# Designing a minibinder against a Pedobacter single-stranded DNA-binding protein

Target, the single-stranded DNA-binding protein from Pedobacter: MKNVINKVTLTGNAGTEVQIKNFTEKQKLARVSLAVNEYYKNIKGEPVKRTHWFQLVFWNEHADRALDTIKKGTRLTIEGRLQSLNYETKKGLKRQVTEIVVQTMQAINN

Starting binder, 64 residues: MEKELMKIAQRVLKEYPGGSSEEAMREFLKEVRKVMGEDESEKTDQAIVDYARFFARVLEQREQ

All structures and changes in binding described here are computed predictions, not measurements.

## 1. D50L + Y51R

Substituting D50L + Y51R in the binder's third helix weakens the modelled interaction. Leucine still lies against the target's F23 and R31, but cannot form the salt bridge that aspartate makes with R31. Arginine gives up tyrosine's contact with the target's K21 and F23 and finds no lasting partner. Either loss could be responsible, and the starting design remains the parent sequence.

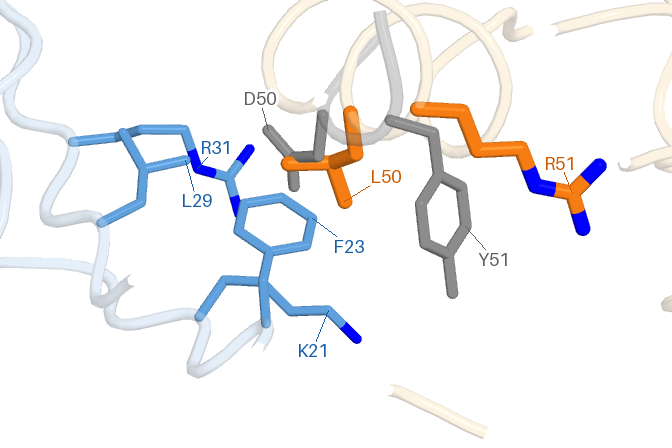
D50L + Y51R near target K21, F23 and R31, with old side chains in gray, new ones in orange and target residues in blue. Dashes in these pictures mark polar contacts in a single prediction; some don't hold up in repeat predictions, and the text doesn't count them.

## 2. D50F

With D50F alone, predicted affinity falls. The ring covers more of the target, adding Q19 and L29 to the original neighbors K21, F23 and R31, but the salt bridge to R31 disappears. Here the extra coverage apparently does not repay the lost charge pairing, and D50 stays.

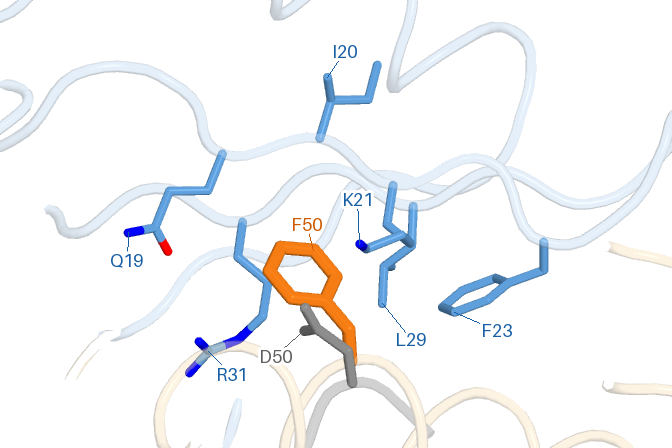
D50F among target Q19, K21, F23, L29 and R31.

## 3. D45H

D45H, in helix 3, is expected to enhance affinity. Aspartate has no persistent contact with the target, whereas histidine rests against its Y87 and R95 and hydrogen-bonds to both. A polar ring plausibly suits these flat side chains with polar groups. The binder also shifts, bringing its E2 into a salt bridge with target K21, so the benefit may not be wholly local. This variant becomes the parent sequence.

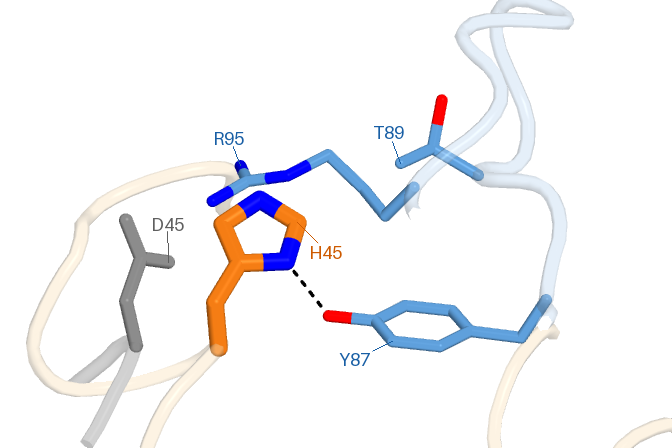
D45H beside target Y87, T89 and R95.

## 4. R53S + R57H

The variant R53S + R57H ranks better than the parent sequence. Binder R53 makes extensive contacts, including a salt bridge to target E99, but sits near the positive charge of target R31. Serine removes that likely repulsion and hydrogen-bonds to E99. Histidine at 57 preserves contact with the target's W59 and adds hydrogen bonds to its Q27 and N60. Their separate contributions are unresolved, and both substitutions are carried forward.

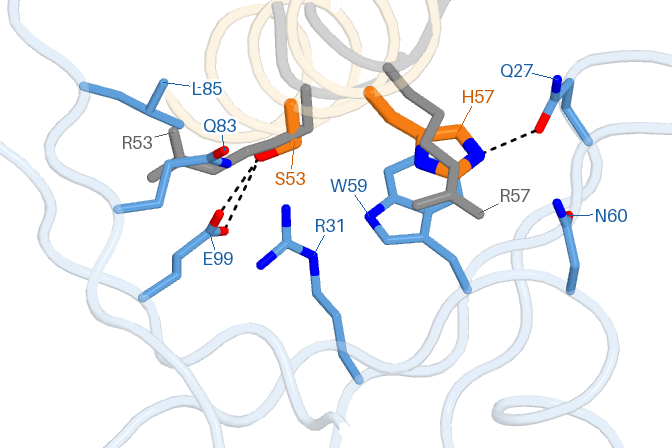
R53S + R57H with target Q27, R31, W59, N60 and E99.

## 5. G37A

G37A leaves predicted binding essentially unchanged. In this binder loop, glycine and alanine both only graze target K90. Nearby, binder R33 and K34 gain hydrogen bonds to the target backbone or to K90, while E38 and E40 lose contacts with target K91 and T89. These changes may offset one another, and glycine is retained.

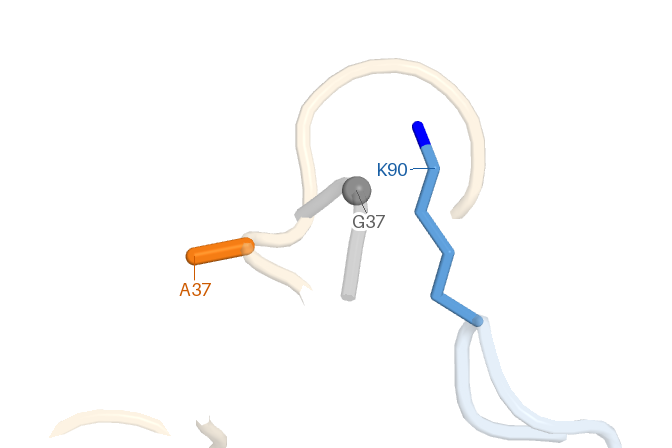
G37A near target K90.

## 6. A52L

Predicted affinity rises with A52L. Alanine in helix 3 touches the target's L85, while the longer leucine reaches both L85 and Y87. This is consistent with fuller coverage of a hydrophobic patch on the target's strand, even though binder Y51 loses contact with target K21. L52 joins the parent sequence.

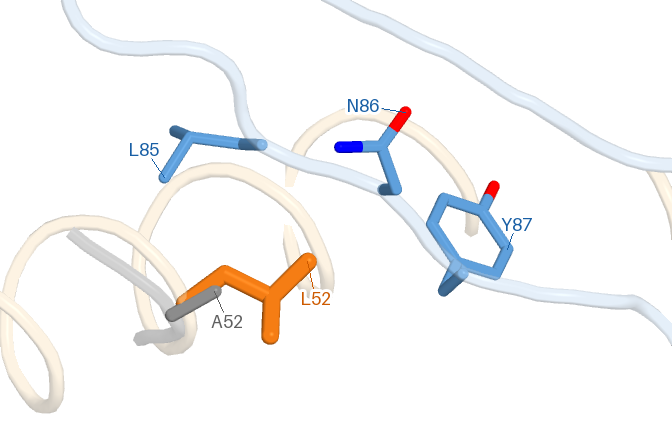
A52L against target L85, N86 and Y87.

## 7. Y51R + F54V

Y51R + F54V makes predicted binding much weaker. Arginine at 51 trades tyrosine's contact with target F23 for a position near the similarly charged target K21. Valine at 54 still touches the target's F23 and W59 but no longer reaches T24 or Q27. Removing both rings from around F23 probably hurts, though the cost cannot be divided between them. Neither substitution is kept.

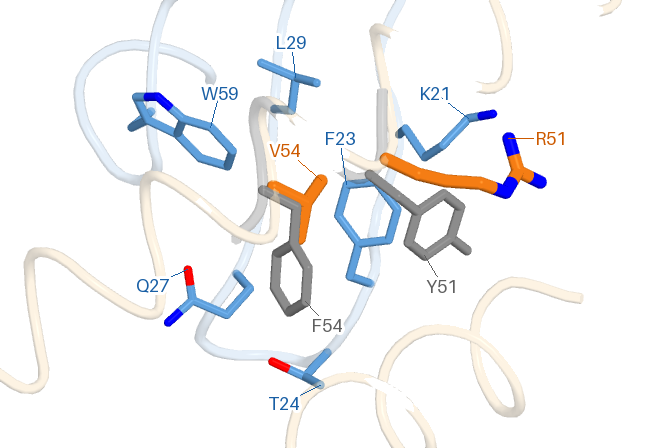
Y51R + F54V around target K21, F23, T24, Q27 and W59.

## 8. M6L + D50Y

M6L + D50Y ranks about level with the parent sequence, which is retained. Leucine in helix 1 only brushes target F23, where methionine makes fuller contact. Tyrosine at 50 gives up salt bridges to the target's K21 and R31 but lies across K21, F23, L29 and R31.

A charge at 50 is therefore not indispensable. Tyrosine's hydroxyl may suit these basic neighbors better than phenylalanine does, but the changed parent sequence and accompanying M6L prevent a clean comparison.

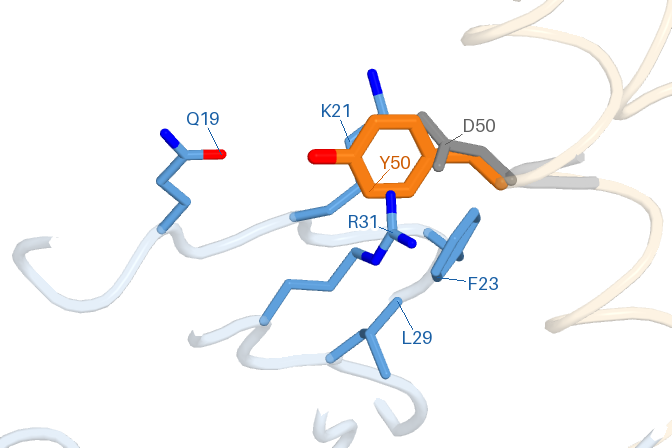
D50Y among target K21, F23, L29 and R31.

## 9. V58L + Q61L

The modelled interaction gets stronger with V58L + Q61L, near the end of helix 3. Both leucines merely skim target Q27, and the hydrogen bond from binder Q61 to that residue is lost. The contacts do not explain the gain, although leucine's strong helical preference might contribute. The pair enters the parent sequence.

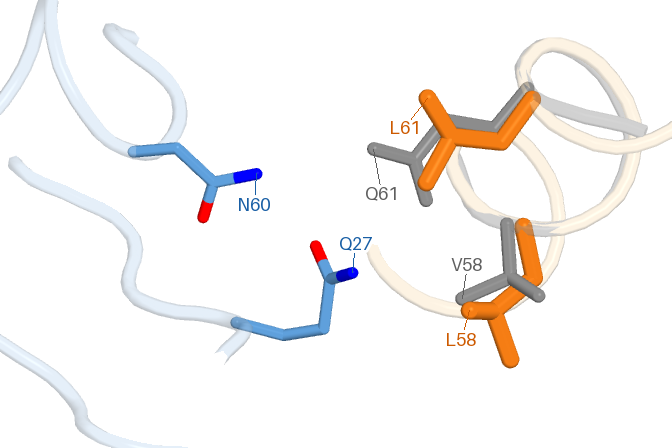
V58L + Q61L near target Q27 and N60.

## 10. F54D

F54D ranks far worse, and the binder can no longer be placed reliably on the target. In the parent sequence, phenylalanine nestles against the target's F23, Q27 and W59. Aspartate is short and charged, a poor match for that largely aromatic surface. This single substitution points to F54 as an anchor, and it stays.

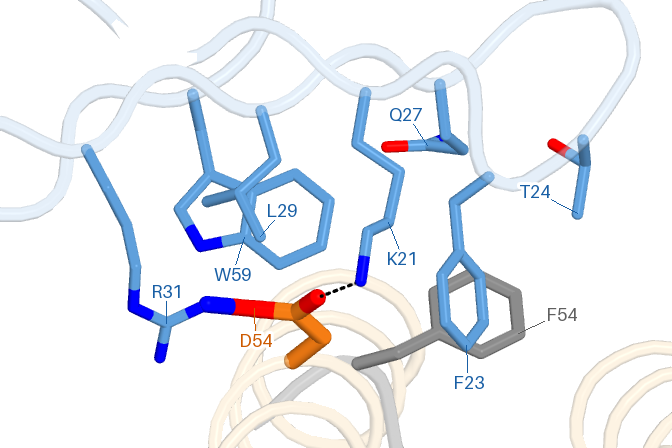
F54D with target F23, Q27 and W59.

## 11. M6Q

Predicted affinity holds steady with M6Q. Methionine rests against target F23, whereas glutamine hydrogen-bonds to the backbone of the same residue. Binder position 6 thus appears to accept either a nonpolar or a polar contact. The parent sequence keeps methionine.

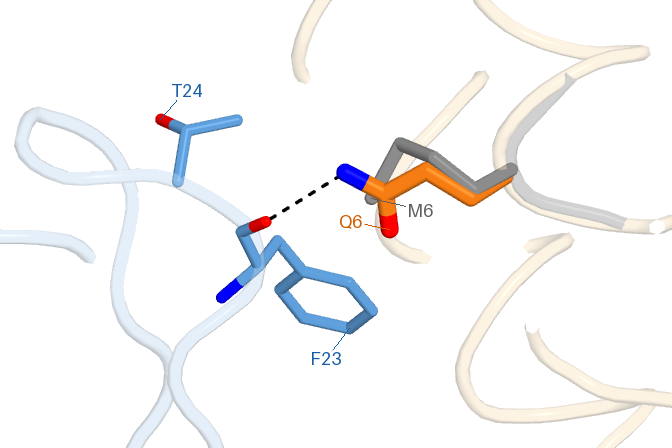
M6Q beside target F23 and T24.

## 12. H57D

H57D is expected to reduce affinity. Aspartate still touches the target's W59 but lacks histidine's hydrogen bonds to target Q27 and N60. Histidine's ability to offer both a ring and polar nitrogens probably matters at this mixed surface. H57 is retained, although this comparison does not reveal how much it contributes over the original arginine.

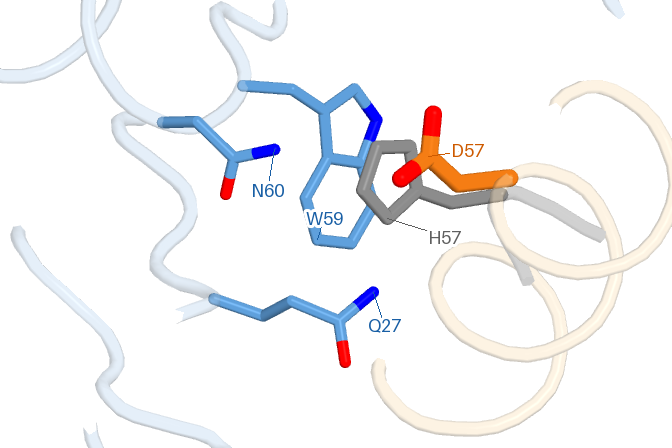
H57D with target Q27, W59 and N60.

## 13. D50E

The conservative substitution D50E makes no appreciable difference to predicted binding. Glutamate keeps the salt bridge to target R31 and forms another with K21, but loses contact with F23. Either acid seems to suit this basic patch, and the added bridge brings no net gain. D50 remains.

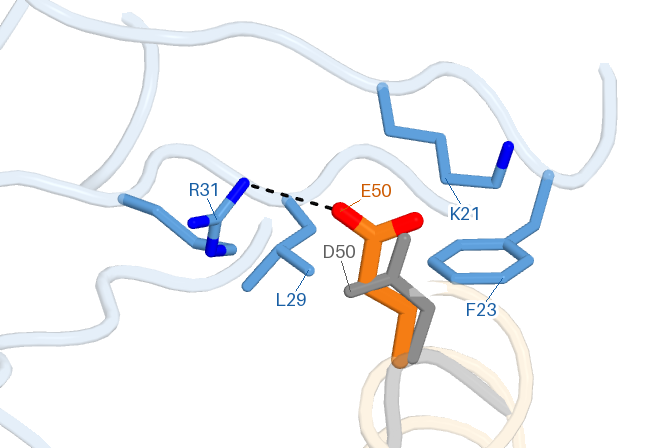
D50E near target K21, F23 and R31.

## 14. V49A + L52H

Predicted binding is weaker with V49A + L52H. Alanine loses valine's contact with target V97, and histidine touches target L85 without reaching Y87. Binder R33 also loses its hydrogen bonds to target T89 and K90. New polar contacts from binder E42 and H45 to target R95 evidently do not compensate. The result fits a preference for substantial nonpolar side chains here, without isolating either position, and both substitutions are discarded.

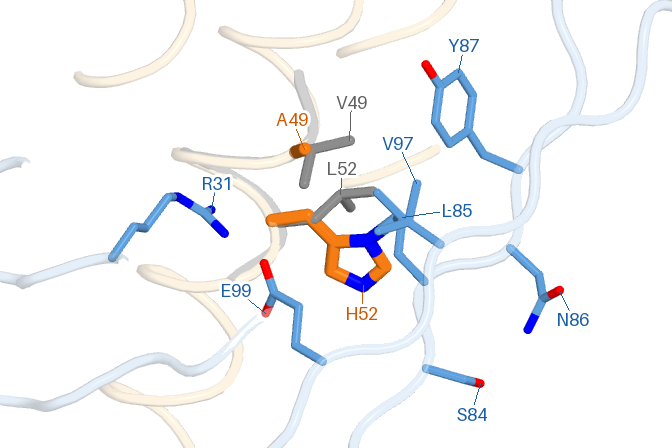
V49A + L52H facing target L85, Y87 and V97.

## 15. E40P + Y51L

With E40P + Y51L, predicted affinity falls sharply. Proline in the binder's loop stays against target T89 but loses glutamate's hydrogen bond to it, and may constrain the backbone. Leucine at 51 still touches target F23, so the contacts show little of what tyrosine's removal costs.

Every variant that replaces Y51 ranks worse, but each also carries another substitution, leaving its importance unproven. The parent sequence is unchanged.

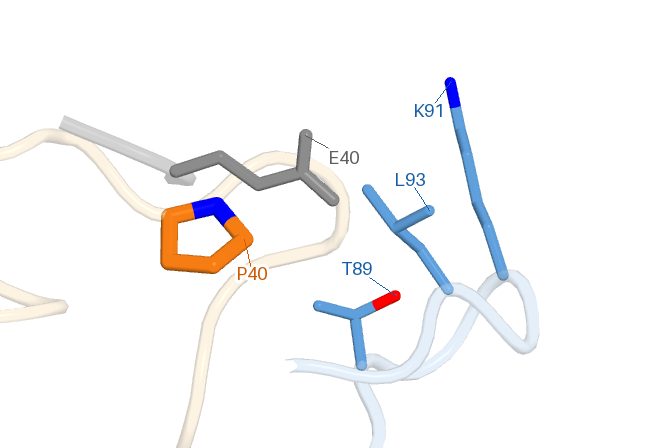
E40P near target T89, K91 and L93.

## 16. L29I

L29I has no clear effect on the modelled interaction. From helix 2, both isomers lie against the target's Y87, suggesting that nonpolar bulk matters more here than exact branching. Leucine is kept.

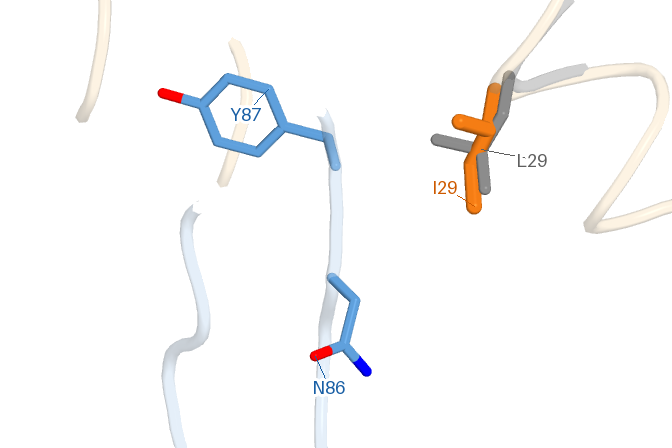
L29I beside target N86 and Y87.

## 17. M6R + F54Q

The variant M6R + F54Q ranks far below the parent sequence and is set aside. Arginine at 6 makes only glancing contact with target F23. Glutamine at 54 still meets the target's F23 and W59 but loses Q27. Given the result with F54D alone, removal of the ring is the likelier cause, although a cost from arginine cannot be excluded.

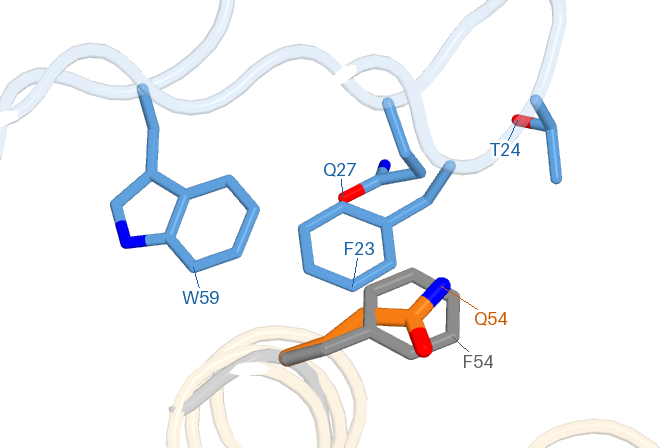
F54Q among target F23, T24, Q27 and W59.

## 18. Q46Y + L58R

Q46Y + L58R, both in helix 3, lowers predicted affinity. Glutamine at 46 only grazes target R31, and tyrosine finds no consistent partner. Arginine at 58 makes fuller contact with target Q27 than leucine does. These local changes do not explain the decline, but binder R33 loses its hydrogen bonds to target T89 and K90, which may contribute. Neither substitution is adopted.

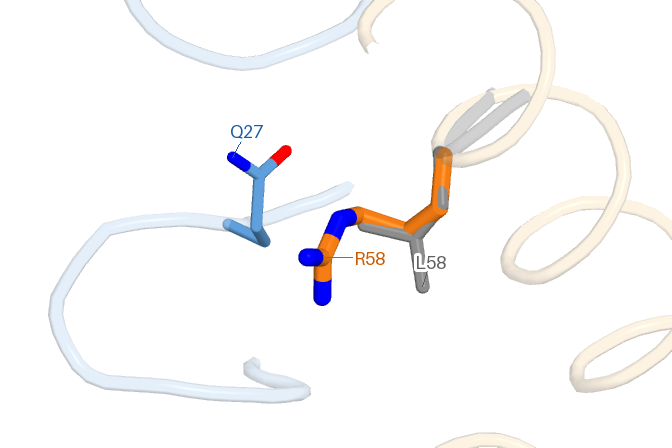
L58R beside target Q27.

## 19. E2M

The modelled interaction gets much weaker with E2M. Glutamate in helix 1 forms a salt bridge with target K21, whereas methionine settles against F23. Binder L5 also gains contact with F23 as M6 loses it, and binder R33 loses hydrogen bonds to target T89 and K90. The salt bridge may help hold the whole binder in position, so E2 stays.

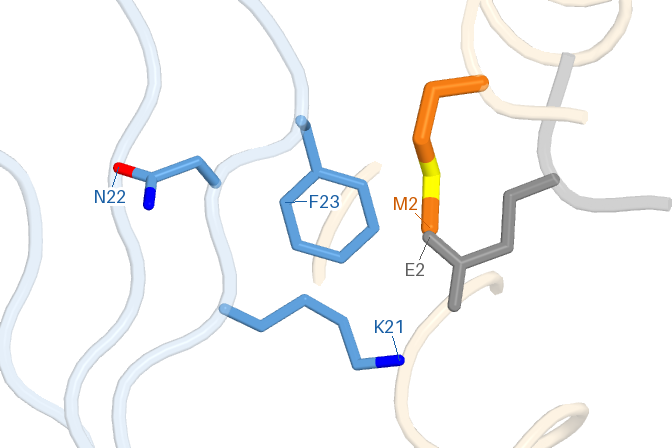
E2M near target K21, N22 and F23, with the old binder overlaid on the new pose.

## The resulting design

The best design is variant 9, carrying D45H + A52L + R53S + R57H + V58L + Q61L. It ranks far better than the starting binder, and its interface is predicted with confidence.

Final sequence: MEKELMKIAQRVLKEYPGGSSEEAMREFLKEVRKVMGEDESEKTHQAIVDYLSFFAHLLELREQ

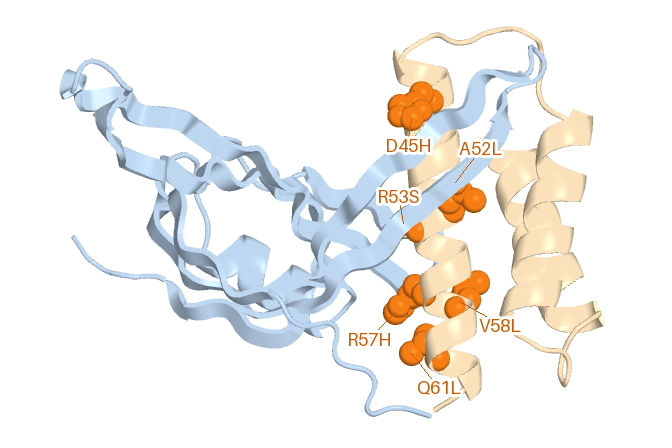
The final complex, with the target in pale blue, the binder in pale orange and side chains that differ from the start as orange spheres.

## What the predictions favor

The predictions favor a binder whose third helix covers the target's exposed aromatic and hydrophobic side chains. Binder F54, against target F23 and W59, is the clearest anchor: every variant lacking its ring ranks far worse. Y51 beside it is also worth preserving, on less direct evidence. At target L85 and Y87, leucine at binder position 52 is preferred to alanine, with L29, I48 and V49 supplying further nonpolar contact around Y87 and V97.

Histidine is favored where the target mixes rings with polar groups, at binder position 45 against Y87 and R95, and at 57 against Q27, W59 and N60. Aspartate ranks worse at both. Serine at 53, hydrogen-bonded to target E99, and the leucines at 58 and 61 are supported only as members of paired substitutions.

The target's basic K21 and R31 favor acidic partners: glutamate at binder position 2, and aspartate or glutamate at 50, although tyrosine at 50 is tolerated alongside M6L. Conservative or modest changes appear acceptable at binder positions 6, 29 and 37.

The predictions argue against removing the ring at 54, trading E2 or D50 for purely hydrophobic side chains and, more tentatively, placing arginine near target K21 or R31 or disturbing the hydrogen bonds from binder R33 and E40 to target T89 and K90.